Mutating a nanobody against RaiA

The target is the ribosome-associated translation inhibitor RaiA from a Bdellovibrionales bacterium.

Target sequence: MFNIISEDFDLTPAIRDGIKEKVDQVNEHLRKEHSISVYLSKSSEQLFTVRMNVRVGKKDITSSDTDRDFYAALSKAKDHLIRQVDRRNKKRIAMRHRQNYGGQ

Starting nanobody, numbered sequentially rather than by an antibody scheme: EVQLLESGGGLVQPGGSLRLSCAASGRTFSLAVMGWFRQAPGKGREFVATIQLTWGKTYYGDSVKGRFTISRDNSKNTAYLQMNSLRAEDTAVYYCAAAVFATRRPSRPEIYDYWGQGTQVTVSS

Predicted complex (target, then binder):
Amino acid sequence: MFNIISEDFDLTPAIRDGIKEKVDQVNEHLRKEHSISVYLSKSSEQLFTVRMNVRVGKKDITSSDTDRDFYAALSKAKDHLIRQVDRRNKKRIAMRHRQNYGGQ
Amino acid sequence: EVQLLESGGGLVQPGGSLRLSCAASGRTFSLAVMGWFRQAPGKGREFVATIQLTWGKTYYGDSVKGRFTISRDNSKNTAYLQMNSLRAEDTAVYYCAAAVFATRRPSRPEIYDYWGQGTQVTVSS
């Protein structure tokens, strides 16, 4: 599931489909369905900014990326979001290893 | 689906205050924005205010800017409209509205997928 805010340009079906594709990639990577919020803006210099937020447990994880090409900005934001989630999961895995072996 | 239920309307004197609530139920985690429109007798719907649920940004119609404040409580899936310094021209039916996908024109009623039944606000001495 996801929602979209587009501040500075119209939200066409093609843009909605492109965003859905990236959201599906995030959810597939996480192996669970998450609530994902997408925020789009465009500067007067024709630079596109894409922000993505995913709520994992009670924590919000946010990415933001900018490019002259909208689909490049979207792809960068998606990859950045995944890397941030992976970093959190790596930290959680390490904490589980300490707990599992700490009383041995 | 999403259902919207307004409350808090009523009769108030000029200069008074009123707070409207809009409770959303159903698939509410998919909502991008919640907001308010109003319609006085014989007139079209006028944009009042909207708030981005995740990002917190607010927008106001020119006639209410500085007097009305929109807010939300995401834990209750509820948006609020605090109306201060009320005037006779604020008399209208106030409709809550919500959208999953919102464009740069939050004042356009066409972007809103879900609508409440409306609540009457009457400003009269």

Nothing here is measured in a lab: all structures and outcomes are computed predictions.

In round 1, as a variant of the starting design, T54I is predicted to be about an equally effective binder. The binder's Thr54, in CDR2, lies against target Ser37 and hydrogen bonds to it. Isoleucine gives up that bond but touches both Ser37 and Asn53, while binder Trp55 reaches target Thr62. The added packing may offset the lost hydroxyl. The starting design remains the running best.

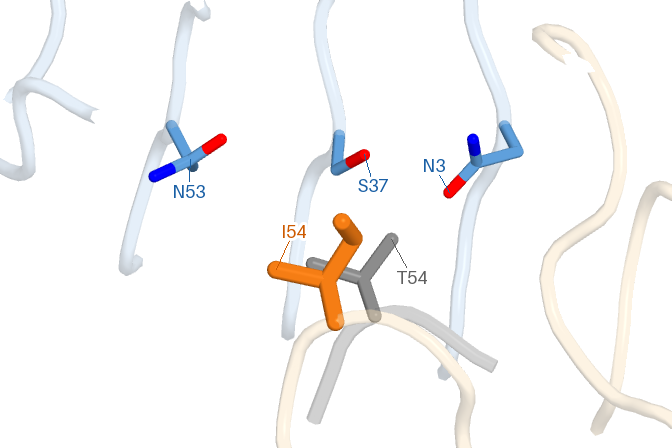
T54I beside target Asn3, Ser37 and Asn53, with the old side chain in gray, the new one in orange and target residues in blue. These views use one predicted model apiece and draw its polar contacts as dashes; some don't hold up in repeat predictions, and the text doesn't count them.

In round 2, R105Y makes for a far worse predicted binder. Arg105, in the binder's CDR3, has no stable contact with the target, yet the tyrosine variant cannot be placed on RaiA with confidence. The mutation removes a positive charge, but the contacts don't explain the result. Arg105 stays.

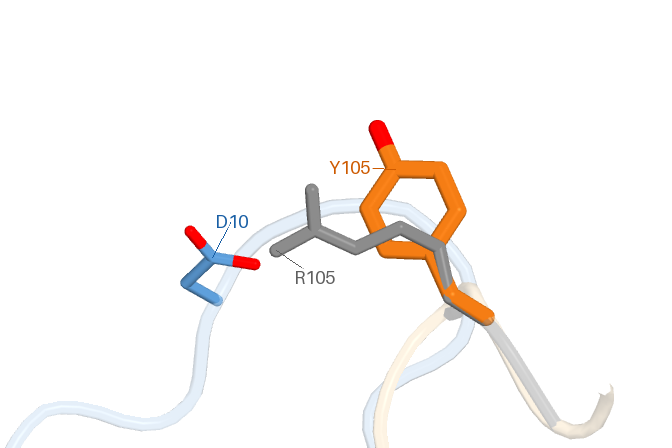
R105Y near target Asp10, with the variant laid onto the earlier pose.

Here's what A32I does in round 3: it sharply lowers predicted affinity. Ala32, in CDR1, rests its methyl group on Asn3 and Ile5 of the target's first strand. With isoleucine there is no reliable binding mode, possibly because a branched side chain doesn't fit so close to the strand.

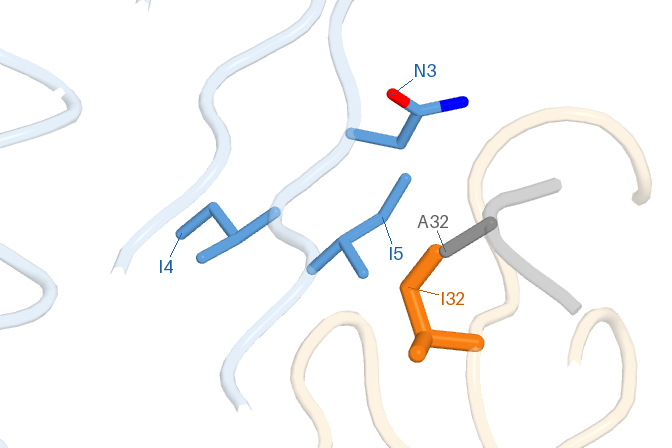
A32I with target Asn3, Ile4 and Ile5.

As a variant of the running best, A32S in round 4 is expected to be a much weaker binder. Serine is hardly larger than alanine, yet the complex again becomes uncertain, so bulk can't be the whole story. My reading is that the spot against target Asn3 and Ile5 suits something both small and nonpolar. The binder keeps Ala32.

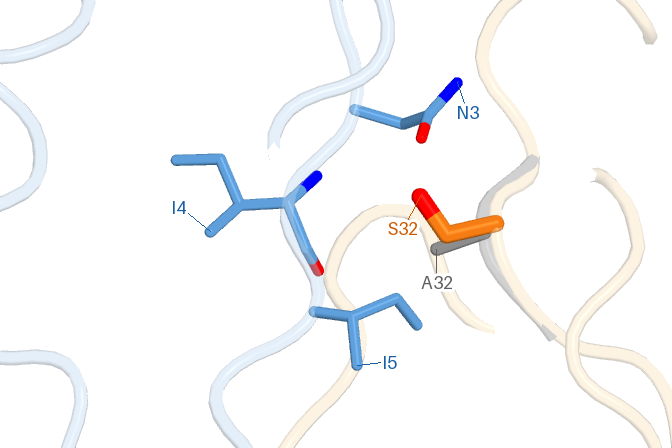
A32S overlaid on the earlier pose, next to target Asn3, Ile4 and Ile5.

In round 5, T103V makes for an essentially unchanged binder in the predictions. Thr103, in CDR3, only grazes target Ser6 and Leu11. Valine, similar in shape but nonpolar, settles against target Asp10 and Leu11, and binder Leu31 gains a backbone hydrogen bond to target Asn3. The new contacts bring no clear benefit, and the mutation isn't carried forward.

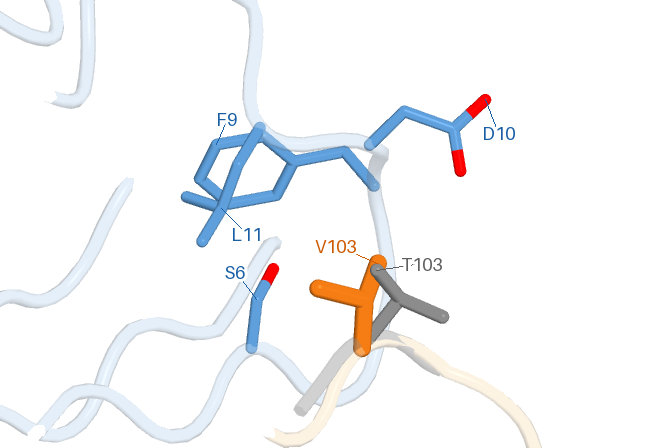
T103V with target Ser6, Phe9, Asp10 and Leu11.

Here's what Y59R+V100Q does in round 6: it raises predicted affinity. In CDR3, Gln100 keeps valine's packing against target Asn3 and its backbone pairing with Ile4, and adds a hydrogen bond to the backbone of target Phe2. In CDR2, Tyr59 hydrogen bonds to target Glu7, whereas Arg59 only brushes it. Elsewhere, binder Leu31 gains a backbone hydrogen bond to target Asn3, and binder Trp55 picks up target Val38 and Thr62.

An amide that can reach exposed backbone is a plausible source of the gain, but neither mutation is tested alone, so neither gets the credit. The double mutant becomes the running best.

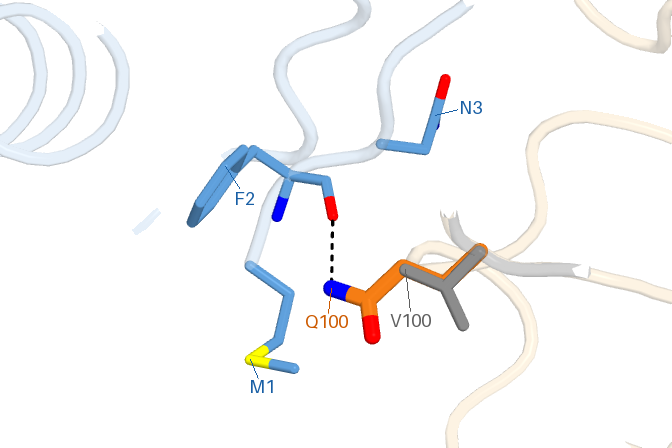
V100Q with target Met1, Phe2 and Asn3.

As a variant of this running best, F101V in round 7 is modelled as a far weaker binder. The ring of binder Phe101 lies against Phe2 and Ile4 on the target's strand and Arg16 on its helix. Valine leaves no convincing complex. It is hydrophobic too, but probably too short to span those residues.

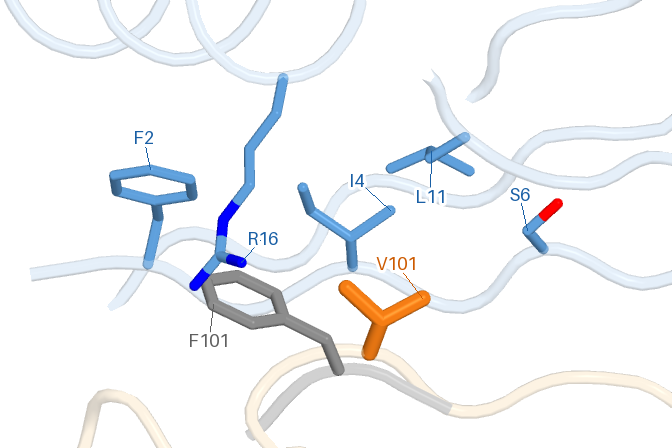
F101V among target Phe2, Ile4, Leu11 and Arg16.

In round 8, F101R makes for a much worse predicted binder. Arginine has the length that valine lacks, but it gives no dependable pose either. It would put a positive charge beside target Arg16 and the nonpolar Phe2 and Ile4. Together, the two rounds suggest a need for a large hydrophobic side chain, and binder Phe101 stays.

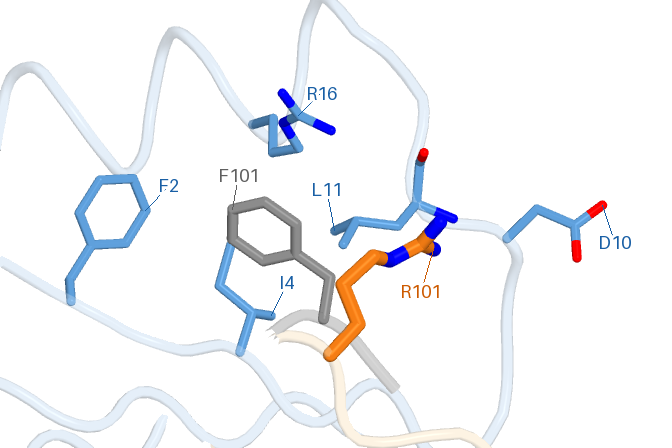
F101R laid onto the earlier pose, with target Phe2, Ile4, Asp10, Leu11 and Arg16.

Here's what A102F does in round 9: it greatly lowers computed affinity. Binder Ala102 makes backbone hydrogen bonds with target Ile4 and Ser6, much as neighboring strands pair in a sheet. With phenylalanine, the binder's placement is uncertain. Backbone pairing needs a close approach, which a bulky ring could obstruct.

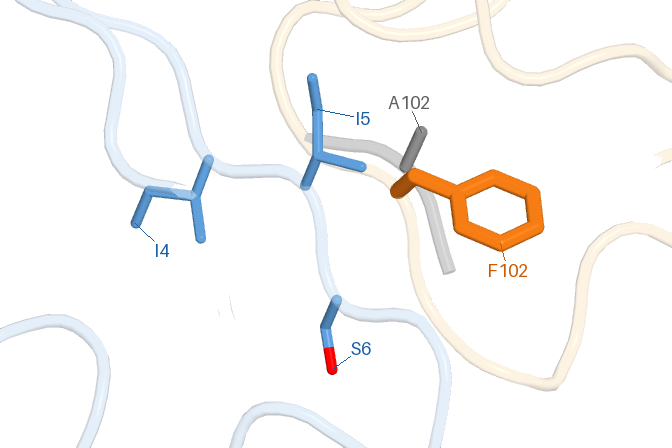
A102F alongside target Ile4, Ile5 and Ser6.

The R104Q variant in round 10 is predicted to be a much weaker binder than the running best. Binder Arg104 pairs with the backbone of target Ser6, lies along Glu7 and Asp8, hydrogen bonds to the Asp8 backbone and forms a salt bridge with Asp10. Glutamine yields no trustworthy arrangement. Being shorter and neutral, it may give up arginine's hold on this acidic stretch without offering anything in exchange.

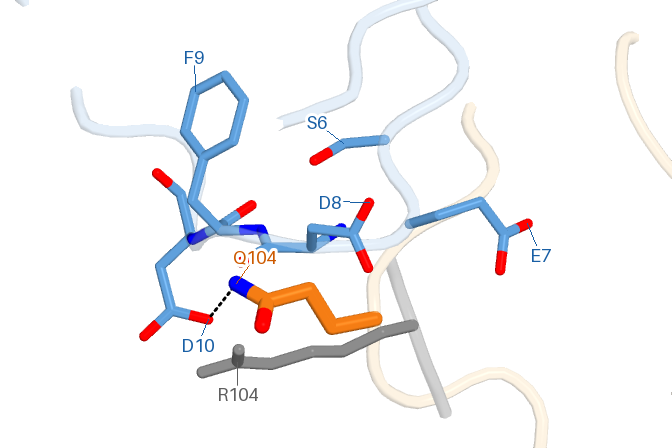
R104Q with the target stretch from Ser6 to Asp10.

In round 11, T54W makes for a far worse modelled binder. In the running best, Thr54 hydrogen bonds to target Ser37 and sits against both Ser37 and Asn53, while the tryptophan variant has no well-defined pose. Isoleucine loses the same hydroxyl in round 1 at no clear cost, so size is the likelier problem.

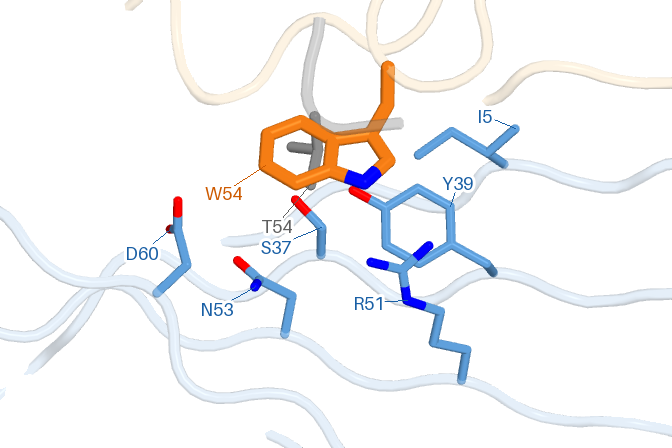
T54W with target Ile5, Ser37, Tyr39, Arg51 and Asn53.

Here's what W55M does in round 12: it cuts expected affinity steeply. Binder Trp55 covers a patch of the target's sheet formed by Ser37, Val38, Tyr39, Arg51, Asn53 and Thr62. With methionine, the complex is no longer confidently predicted. A thin, flexible chain presumably can't replace a broad, flat ring on that surface.

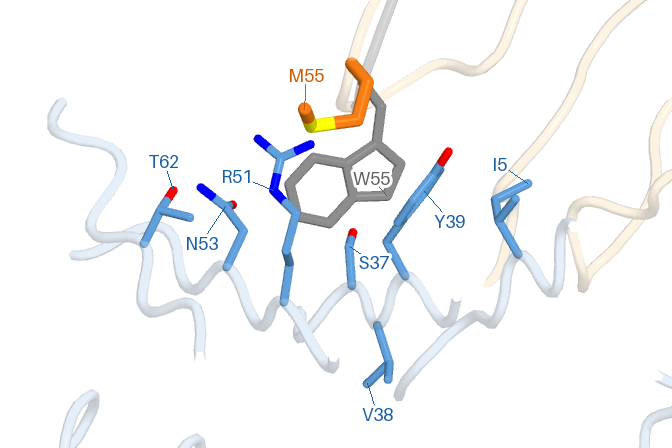
W55M laid onto the earlier pose, with target residues including Ser37, Tyr39, Arg51 and Asn53.

As a variant of the running best, F29S+W55F in round 13 is a weaker predicted binder. In CDR1, Ser29 loses phenylalanine's contact with target Met1, keeps the backbone hydrogen bond to Ser35 and adds one to Asn3. Binder Phe55 covers most of tryptophan's patch and touches target Ile5, but misses Thr62. Either mutation could be responsible, and the round 6 design remains the running best.

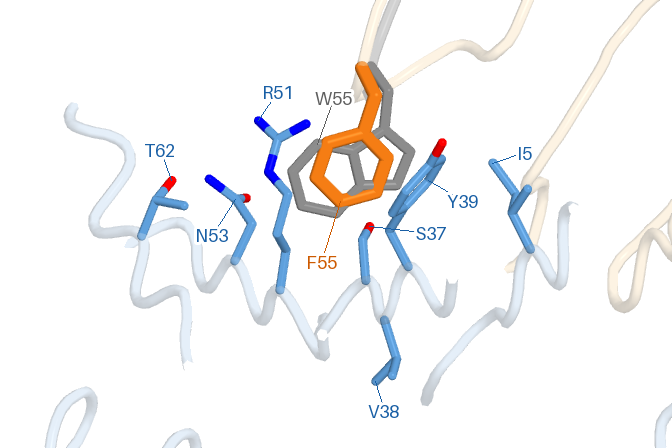
W55F with target Ile5, Ser37, Tyr39, Arg51, Asn53 and Thr62.

In round 14, L31N makes for a much worse binder by prediction. Binder Leu31 hydrogen bonds to target Asn3 through its backbone, which asparagine could also do, yet the variant can't be positioned reliably. The contacts don't account for this, though leucine may help hold CDR1 in shape.

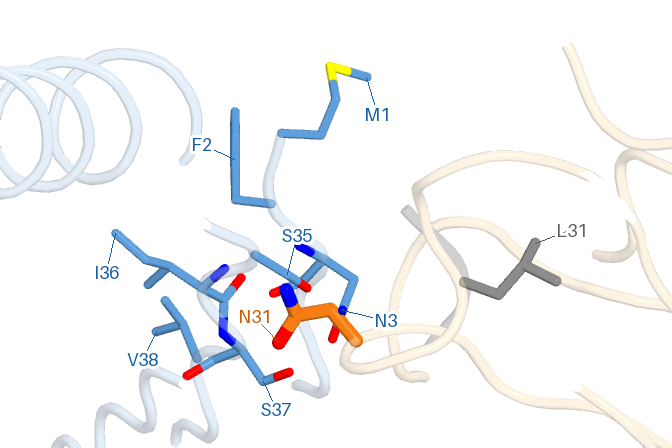
L31N overlaid on the earlier pose, near target Met1 to Asn3 and Ser35 to Val38.

Here's what F29V does in round 15: it raises modelled affinity. Binder Phe29 leans on target Met1 and makes a backbone hydrogen bond to Ser35, whereas Val29 just skims Met1. Its neighbor Ser30, however, now contacts target Phe2 and hydrogen bonds to Asn3 and Ser35. Further away, binder Arg104 loses its packing against target Asp8. The smaller residue may let CDR1 settle so that Ser30 can engage the target. F29V joins the running best.

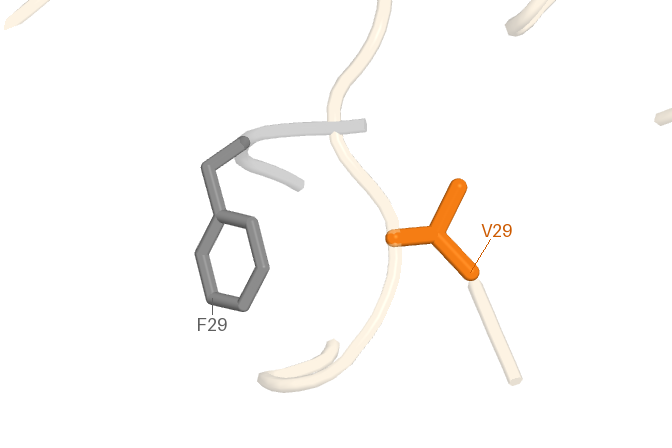
F29V with the old binder laid onto the new pose and no target residue close enough to draw.

The A32V+A102H variant in round 16 is expected to be a far weaker binder than the running best. Binder Ala32 sits against target Asn3 and Ile5, and binder Ala102 pairs with target Ile4 and Ser6. Enlarging both leaves no credible pose. Their effects can't be separated here, but crowding would agree with the earlier A32I and A102F results. Both alanines stay.

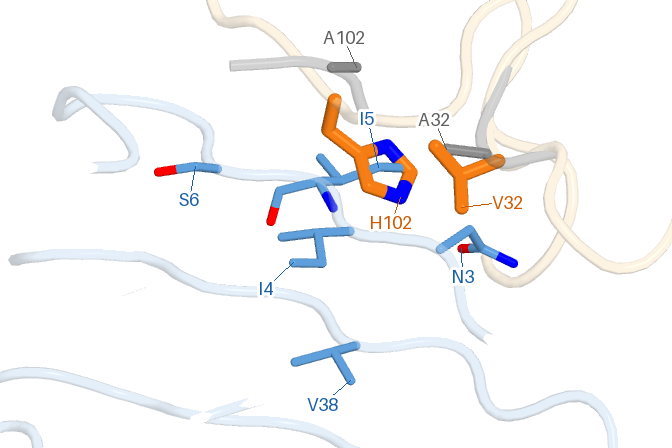
A32V+A102H laid onto the earlier pose, with target Asn3 to Ser6 and Val38.

In round 17, W55F on its own makes for a worse predicted binder. Binder Phe55 keeps target Ser37, Val38, Tyr39, Arg51 and Asn53 but loses tryptophan's reach to Met52 and Thr62. A new contact between binder Arg104 and target Phe9 doesn't make up the difference. The drop is milder than with methionine, suggesting that an aromatic ring helps and a larger one helps more. Trp55 is retained.

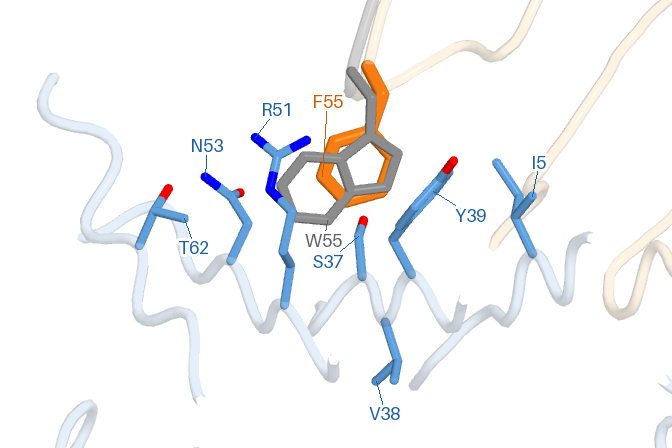
W55F with target Ser37, Val38, Tyr39, Arg51, Asn53 and Thr62.

Here's what R104W does in round 18: it raises predicted affinity. In the running best, Arg104's contact is now a salt bridge with target Asp10. Tryptophan instead lies against target Ile5 and Glu7 and pairs with the Ser6 backbone, while binder Arg105 takes over the bridge to Asp10. Binder Lys57 gains packing against target Glu7, although binder Arg59 loses a salt bridge it has by now formed with that residue, and binder Ala32 loses touch with target Ile5.

Unlike glutamine, tryptophan offers a broad packing surface, and with a neighbor supplying the charge, that seems a favorable trade. The two are tried on slightly different backgrounds, so the comparison is imperfect. R104W is kept.

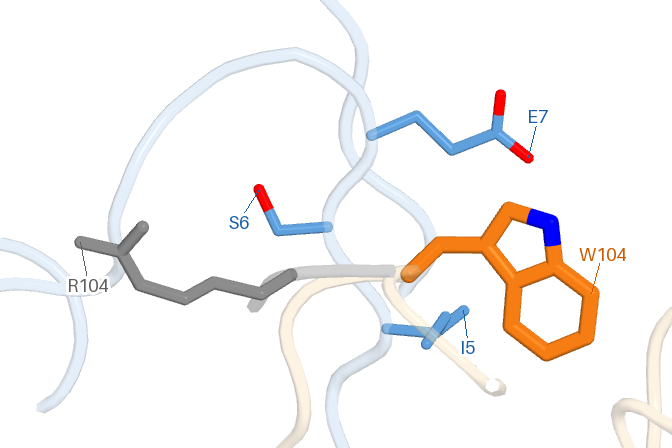
R104W with target Ile5, Ser6 and Glu7, the old binder laid onto the new pose.

The best design overall is F29V+Y59R+V100Q+R104W. It is predicted to bind far better than the starting nanobody, and its interface is modelled with confidence.

Final sequence: EVQLLESGGGLVQPGGSLRLSCAASGRTVSLAVMGWFRQAPGKGREFVATIQLTWGKTRYGDSVKGRFTISRDNSKNTAYLQMNSLRAEDTAVYYCAAAQFATWRPSRPEIYDYWGQGTQVTVSS

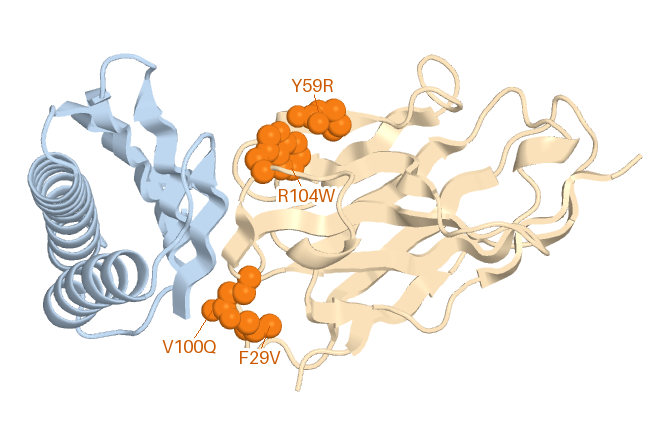
The whole final complex, with the target in pale blue, the binder in pale orange and the side chains that differ from the start as orange spheres.

Against RaiA, the predictions favor a CDR3 that runs along the target's first strand, with binder positions 100, 102 and 104 pairing with the backbone of target Ile4 and Ser6. Within that loop they favor a large hydrophobic ring at 101, a small alanine at 102 and tryptophan at 104, with Arg105 available for target Asp10. Glutamine at binder position 100 adds a hydrogen bond, though its benefit is seen only together with Y59R.

In CDR2, they favor Trp55 spread across the target's sheet, a modestly sized threonine or isoleucine at 54, and polar partners for target Glu7, here the unmutated Gln52 and Lys57. In CDR1, they favor keeping Leu31 and Ala32, with valine at 29 and Ser30 hydrogen bonding to target Asn3 and Ser35.

The binder changes they disfavor are added bulk at 32 or 102, a hydroxyl at 32, a very large ring at 54, a smaller side chain at 55, a nonaromatic one at 101 and glutamine at 104. They also argue for care with side chains that look idle, since L31N and R105Y both sharply lower predicted binding without removing any steady side-chain contact with the target.